Scientist: The target is a four helix bundle protein from Bacteroidota: MSKIESFEDLTVYQNGLQLAIDLYKKLAHSKEYSLKDQIFRSAVSIPSNIAEGFEREYNKEFIRFLRIVKGSSGELRTQIYIAEGIGIIEKETAMELVSKCKHISSMLRNLIKTRTERFRD

The starting nanobody, numbered sequentially along its chain, is: EVQLVESGGGVVQPGRSLRLSCAASGFTFGEYTMHWVRQAPGKGLEWIGNIGLLGYTNYNPSLKSLVTISRDDSTNTLYLQMNSLRAEDTAIYYCARPGDGDEYLDYWGKGTLVTVSS

Folding the sequences together gives this model.
């Protein structure tokens, strides 16, 4: 049927890419440089590590990178809560961003499960 | 509840163009890659292509020159433009959404019939 031939085909990759872009746009004018830098690093790492894990072409390596990405998603979600708590992101915006992080985490969990079951150790 | 409803099918003459629509509801449309798949009479499913969140498209190489997939996230609508239709393009056309694991198309519409009749 459909065949995943590149990391760009993965919905979780595209969601991670869009989230990183949204965060750059939403935080463009923030003067909280230290937190902003941490948020951007976490956000960019999501699509970047999905791509790197996929390109290594070994299922075990891909799973390992997906677990790293899941960690980055949790880190980013935490940083968004902090940003809301200190007032540089409005509550409604923060809720939307947190929801996107949770959705990415759910997609990663399901993809890891599928990849683990497909290629048992 | 995830719902996908295709429309725009019908009888068309060879060489003509047709645009199909898929109305999506019950999920955040803009967060999912969307797919078109068709099934000719008596044949298996044939993947047509997909479109991602940023408009990135992938197509079945055998159909690449004949089809264009687009989306309008403001109206939760997926489109399939088909050109230079041939009798072999007669099929039921489905839109589909992957499940959250990204490996399987878990949600399908009822399909819309396109008949190309000379």
């Amino acid at each position: 049927m459909s065949k995943i031939e590149s990391f760009e085909d993965l919905t979780v990759y595209q969601n991670g890419l869009q989230l990183a872009i949204d965060l750059y746009k939403k935080l463009a004018h923030s003067k909280e440089y230290s937190l902003k830098d941490q948020i951007f690093r976490s956000a960019v790492s999501i699509p970047s590590n999905i791509a790197e894990g996929f390109e290594r072409e070994y299922n075990k390596e891909f799973i390992r990178f997906l677990r790293i990405v899941k960690g980055s998603s949790g880190e980013l979600r935490t940083q968004i809560y902090i940003a809301e708590g200190i007032g540089i992101i409005e509550k409604e915006t923060a809720m939307e961003l947190v929801s996107k992080c949770k959705h990415i985490s759910s997609m990663l969990r399901n993809l890891i499960k599928t990849r683990t079951e497909r290629f048992r150790d | 509840e995830v719902q996908l409803v295709e429309s725009g099918g019908g009888v068309v003459q060879p060489g003509r163009s047709l645009r199909l629509s898929c109305a999506a509801s019950g999920f955040t449309f803009g967060e999912y890659t969307m797919h078109w798949v068709r099934q000719a009479p008596g044949k298996g499913l044939e993947w047509i292509g997909n479109i991602g969140l940023l408009g990135y498209t992938n197509y079945n190489p055998s159909l690449k020159s004949l089809v264009t997939i687009s989306r309008d996230d403001s109206t939760n609508t997926l489109y399939l433009q088909m050109n230079s239709l041939r009798a072999e393009d007669t099929a039921i056309y489905y839109c589909a959404r992957p499940g959250d694991g990204d490996e399987y198309l878990d949600y399908w519409g009822k399909g819309t019939l396109v008949t190309v009749s000379s």

Colleague: Every structure and binding outcome here is a prediction, with no experimental measurement behind it.

Scientist: How does the nanobody swap D102Y, in CDR3, fare?

Colleague: Predicted affinity falls. A small acid becomes a bulky aromatic, but neither the start nor this mutant has a reliable pose on the target, so contacts can't explain the drop.

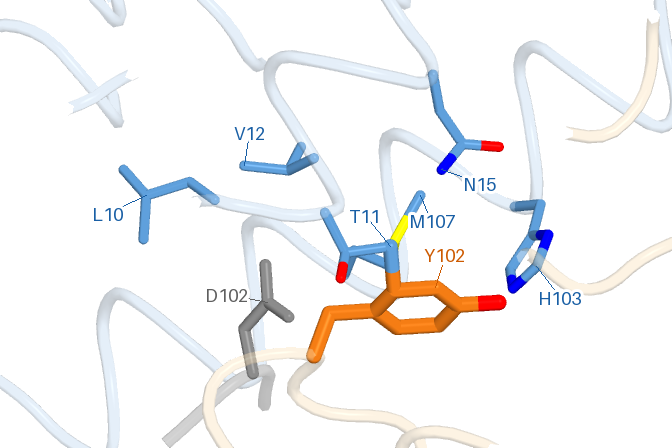
D102Y with target L10, T11, H103 and M107, showing the old side chain in gray, the new one in orange and target residues in blue. The close-ups each come from a single predicted structure, whose polar contacts are dashed; the discussion ignores those that don't recur across predictions.

Scientist: What about H35Q, in CDR1?

Colleague: The modelled interaction gets weaker. Glutamine keeps histidine's ability to hydrogen bond but lacks its ring. The placement is too uncertain to say whether that matters.

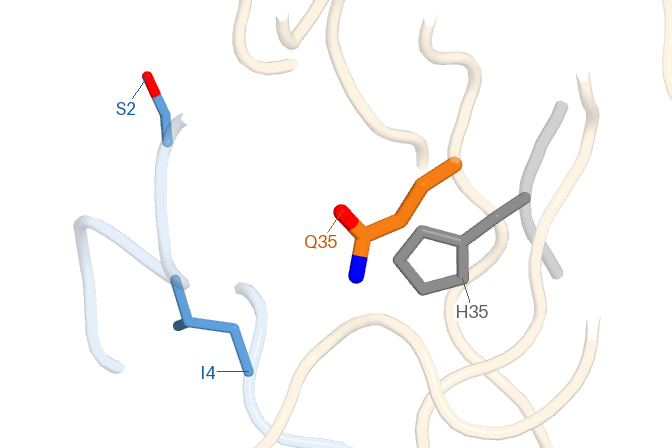
H35Q with target S2 and I4.

Scientist: And H35D/N58W, spanning CDR1 and CDR2?

Colleague: The calculation disfavors it. The pair adds a negative charge and a large ring, still without a dependable pose, and I can't separate their effects.

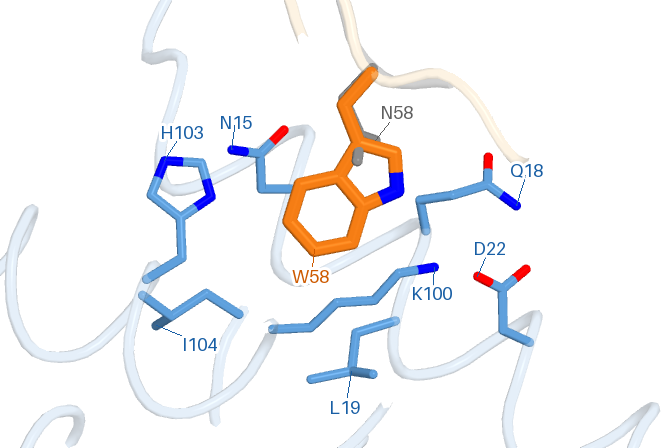
N58W with target N15, Q18, L19 and H103, the old binder laid onto the new pose.

Scientist: What does E103D do in CDR3?

Colleague: Computed binding goes down. The charge stays while the side chain shortens by a carbon, but neither version has contacts I can trust.

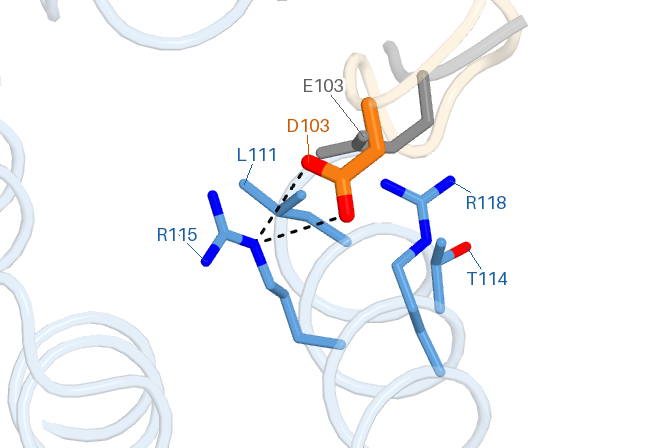
E103D with target L111, T114, R115 and R118.

Scientist: How about T33Y, in CDR1?

Colleague: It is predicted to diminish binding. Tyrosine needs much more room than threonine, though with the pose unresolved, crowding is only a guess.

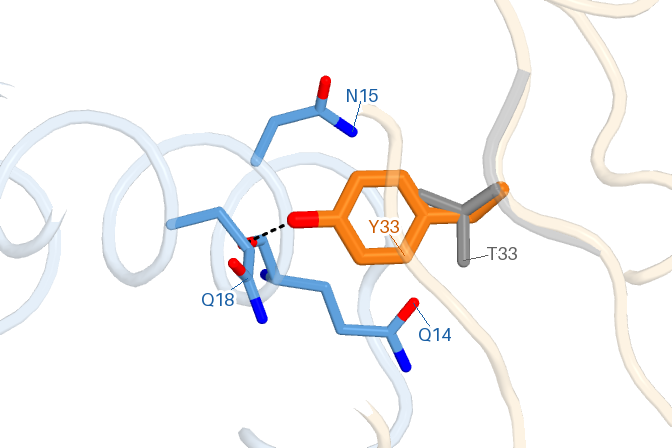
T33Y with target Q14, N15 and Q18, the old binder laid onto the new pose.

Scientist: And E31M, in the same loop?

Colleague: Predicted affinity drops. Methionine replaces a carboxylate with a greasy, uncharged chain, and the nanobody's position remains unclear.

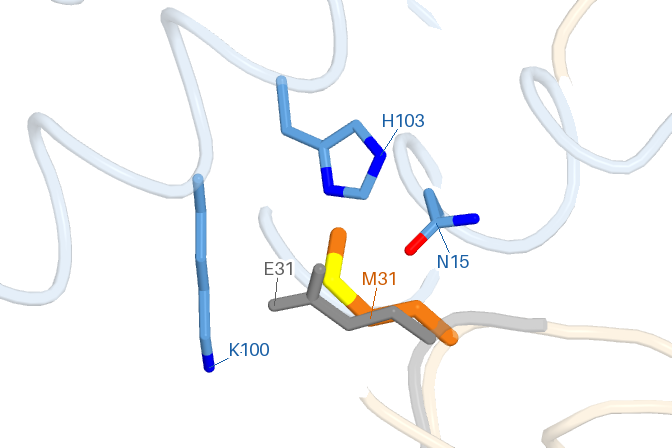
E31M with target N15, K100 and H103.

Scientist: What happens with Y56V/D102K?

Colleague: The modelled interaction weakens, leaving the start as the running best. CDR2 loses an aromatic ring and CDR3 has a charge reversed. There is no reliable pose, and neither swap can be blamed alone.

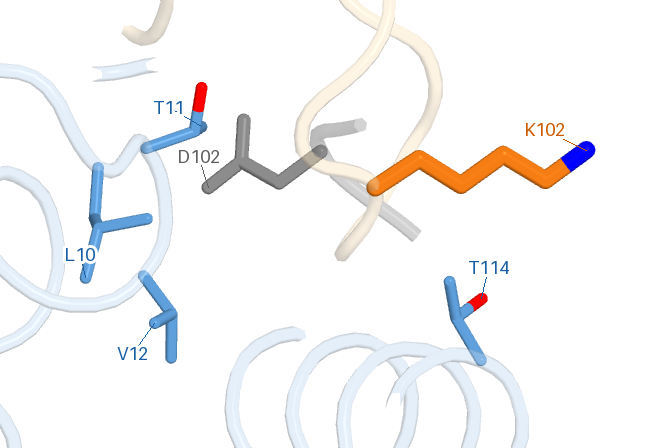
D102K with target L10, T11, V12 and T114.

Scientist: What about N58S, in CDR2?

Colleague: Computed binding goes up sharply, and this becomes the running best. Where the start has no settled placement, this mutant has one, with S58 just grazing target D9. So light a contact doesn't explain so large a gain.

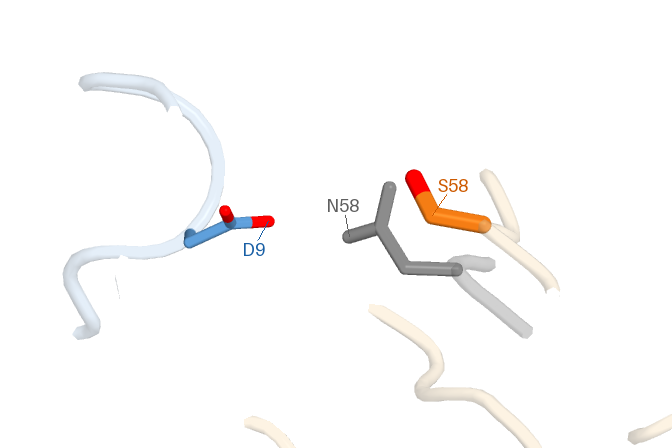
N58S with target D9.

Scientist: On top of N58S, how does G101D in CDR3 fare?

Colleague: Predicted affinity rises, so the swap is carried forward. Glycine only brushes target N110, L111 and T114, whereas aspartate rests against N110 and T114 and hydrogen bonds to T114. Nearby, binder D100 trades packing against target N110 for a backbone hydrogen bond to it, and binder E103 leaves target L111 and bonds to target S2. Giving the threonine hydroxyl an acceptor plausibly contributes to the gain.

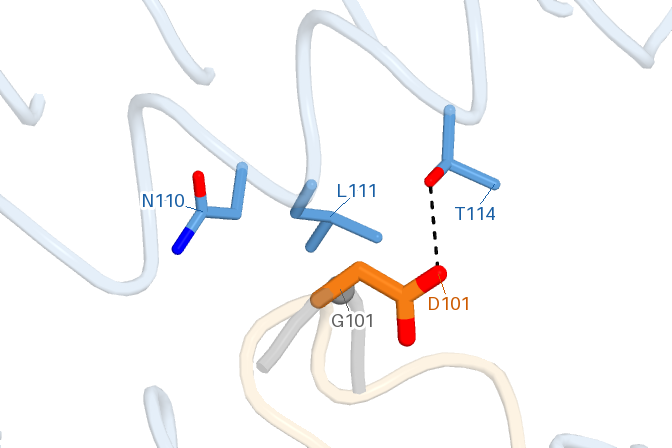
G101D with target N110, L111 and T114.

Scientist: And T33Q, back in CDR1?

Colleague: It is strongly disfavored by the calculation. T33 nestles against target T11 and Q14 and hydrogen bonds to T11 through both backbone and side chain. Glutamine still bonds to T11 and reaches the backbone of target D9, but loses the packing and its own backbone bond. Hydrogen bonds also vanish from binder N50 to target D9, binder E103 to target S2, and binder D100 to target N110, that last one giving way to packing. The longer side chain may shift the whole fit.

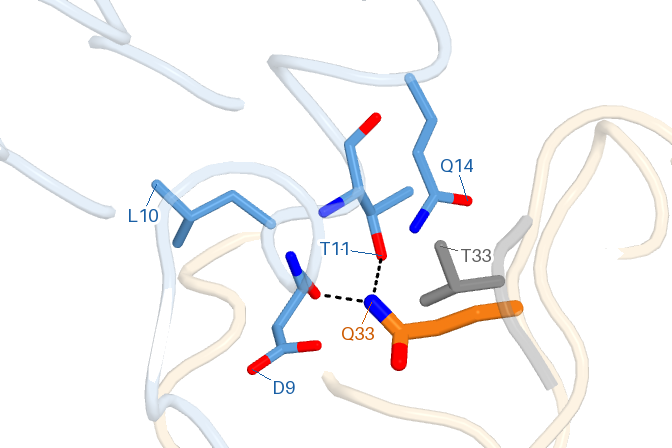
T33Q with target D9, L10, T11 and Q14.

Scientist: What does N50T/D101E do?

Colleague: The modelled interaction gets much weaker. In CDR2, N50's hydrogen bond to target D9 becomes simple packing. E101 still lies against target N110 and T114 but has no bond to T114. Binder T33, L54 and Y56 gain contacts, while framework V37 and L45 come away from target M1, and W47 from target K3. The lost polar pairings may matter, but the cost can't be divided between the swaps.

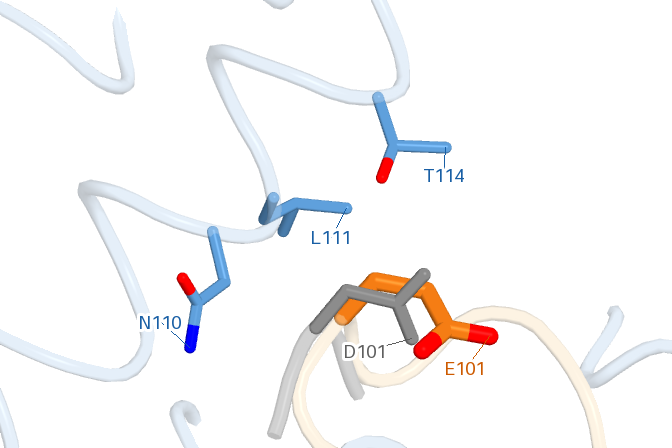
D101E with target N110, L111 and T114.

Scientist: How about D101Y/Y104N, both in CDR3?

Colleague: Predicted affinity falls steeply. In the running best, D101 bonds to target T114 and Y104 leans on target S2. The mutant can't be placed with any certainty, and either swap could be responsible.

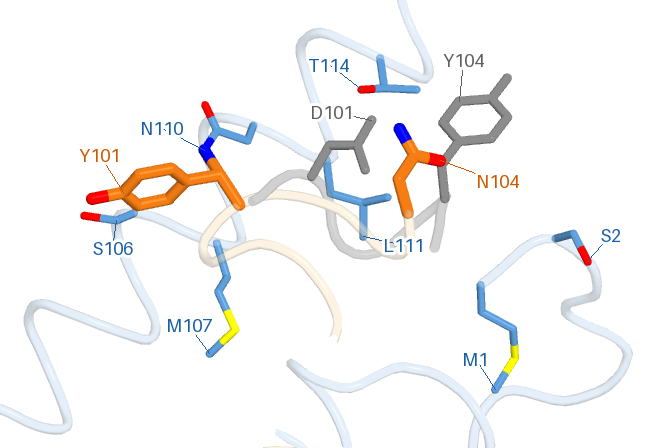
D101Y/Y104N with target M1, S2, N110, L111 and T114.

Scientist: And D100G, in that loop?

Colleague: Computed binding goes far down. D100's backbone hydrogen bonds to target N110, while the glycine mutant has no trustworthy pose. Glycine retains the backbone atoms, so I infer that the side chain helps position the loop, or that glycine leaves it too flexible.

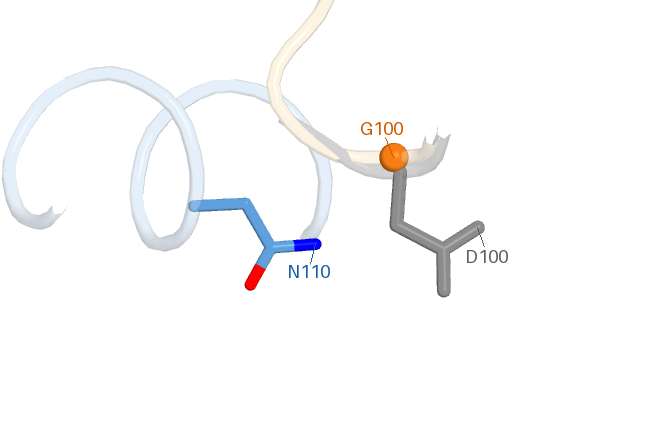
D100G with target N110.

Scientist: What happens with S58K/P98A, in CDR2 and CDR3?

Colleague: It is predicted to boost binding greatly, and both swaps join G101D in the running best. Serine hardly reaches target D9. Lysine lies against it, forms salt bridges with target E5 and D9, and hydrogen bonds to the backbone of target K3. Position 98 only skims target T11, before and after.

Elsewhere, binder E31 gains a salt bridge with target K100, and binder W47 settles against target M1 and S2. Binder T33 gives up its backbone bond to target T11 and its packing on T11 and Q14. A long, positive side chain suits the acidic patch, but removing proline could also reshape CDR3, so the credit belongs to the pair.

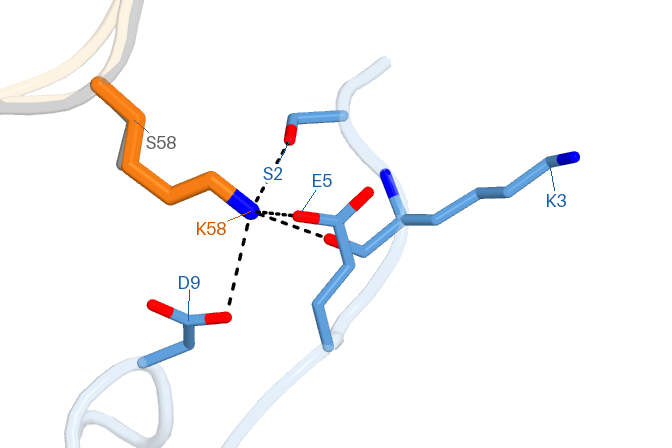
S58K with target S2, K3, E5 and D9, the old binder laid onto the new pose.

Scientist: How does Y32Q fare in CDR1?

Colleague: Predicted affinity is about unchanged, so the running best stays. Tyrosine packs against target H103 and hydrogen bonds to it, while glutamine makes only glancing contact with target T11 and H103. The tyrosine's contacts apparently add little, perhaps because water can satisfy the same polar groups.

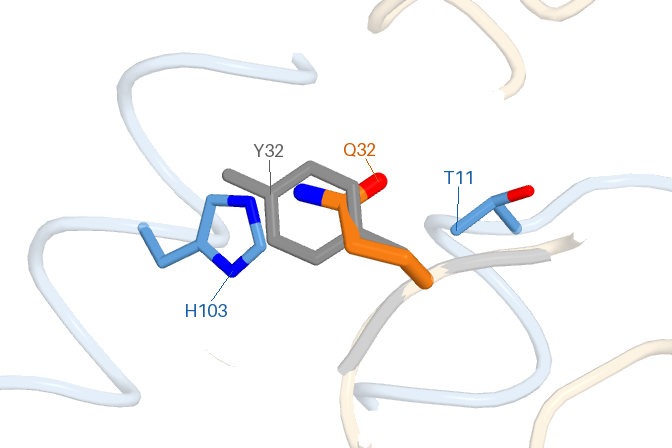
Y32Q with target T11 and H103.

Scientist: What about Y56F, in CDR2?

Colleague: The calculation has no real preference, and Y56 is kept. Both rings sit against target E8 and Q14, suggesting that the hydroxyl is dispensable. Binder L105 loses contact with target M1 at no evident cost.

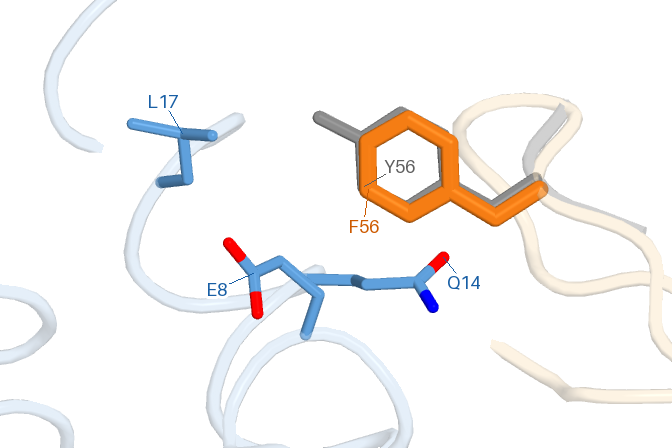
Y56F with target E8, Q14 and L17.

Scientist: And K58Y?

Colleague: The modelled interaction becomes far weaker. Tyrosine still touches target D9 and hydrogen bonds to it, but the salt bridges to target E5 and D9 and the bond to target K3's backbone are gone. Binder Y56 also loses contact with target Q14. Since A98 is present in both designs, this supports a role for lysine itself, probably through its charge.

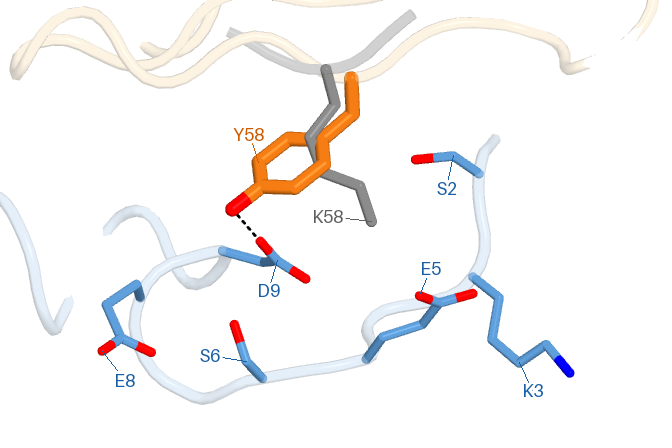
K58Y with target K3, E5, E8 and D9.

Scientist: What does L54Y do in CDR2?

Colleague: Computed binding stays roughly level, and L54 remains. Leucine lies along target Q14, L17 and Q18, with a backbone hydrogen bond to Q14. Tyrosine keeps only Q18 and reaches target I21, while binder D102 loses contact with target L10. New packing farther along the helix may offset the losses.

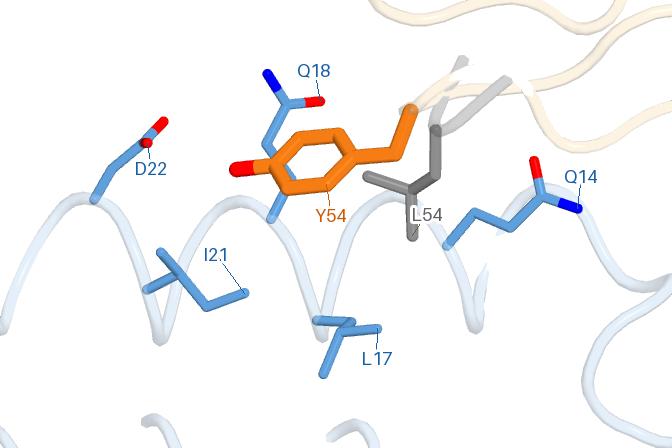
L54Y with target Q14, L17, Q18 and I21.

Scientist: How about Y32H, in CDR1?

Colleague: Predicted affinity holds about steady, and the swap isn't kept. Histidine preserves the packing against target H103 without the hydrogen bond, which agrees with Y32Q in suggesting that this bond matters little.

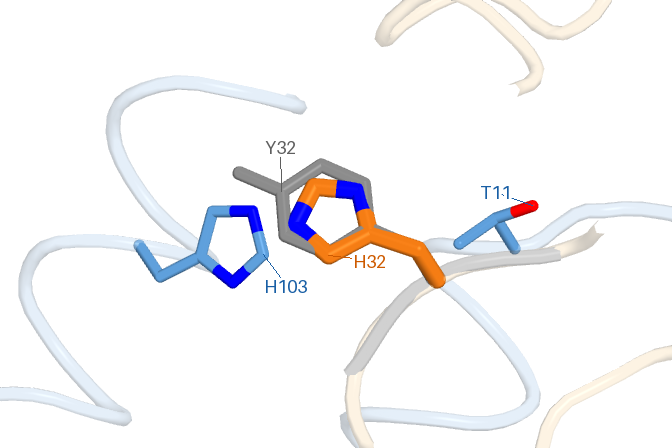
Y32H with target T11 and H103.

Scientist: Which variant ranks highest overall?

Colleague: The one carrying N58K/P98A/G101D relative to the start, with far stronger predicted binding and a confidently modelled interface: EVQLVESGGGVVQPGRSLRLSCAASGFTFGEYTMHWVRQAPGKGLEWIGNIGLLGYTKYNPSLKSLVTISRDDSTNTLYLQMNSLRAEDTAIYYCARAGDDDEYLDYWGKGTLVTVSS

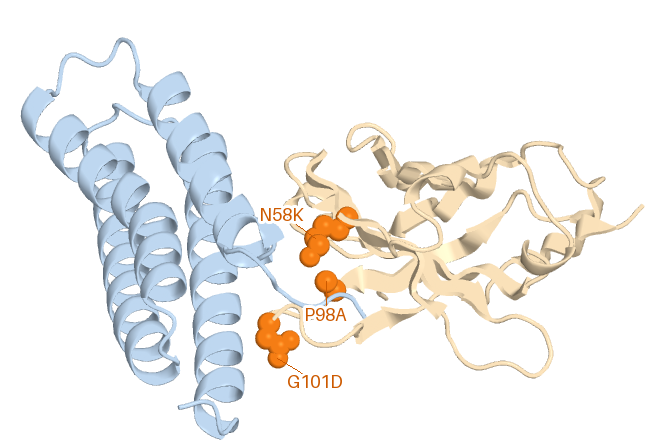
The whole final complex, with the target pale blue, the binder pale orange and the side chains of N58K/P98A/G101D as orange spheres.

Scientist: So what does this target want from a binder?

Colleague: The predictions favor a long, positive side chain at binder position 58, facing target E5 and D9. In CDR3 they favor aspartate at 101, hydrogen bonding to target T114, and at 100, against target M107 and N110. Alanine at 98 accompanies the lysine, but its own contribution is unknown.

They also favor keeping binder T33 and D102, both bonded to target T11 in the final model, along with E31, paired with target K100, and H35, against target M1. The evidence for D102, E31 and H35 is softer, because their swaps come from designs without a reliable pose. Binder L53, L54 and Y56 cover the helix around target Q14, and there is some latitude: tyrosine at 54 or phenylalanine at 56 leaves computed binding about the same, as does glutamine or histidine at 32 in CDR1.

The calculation argues against glycine at 100, larger side chains such as glutamine or tyrosine at 33, and exchanging the lysine at 58 for tyrosine. Glutamate and tyrosine at 101 also look unfavorable, though each appears only alongside another swap.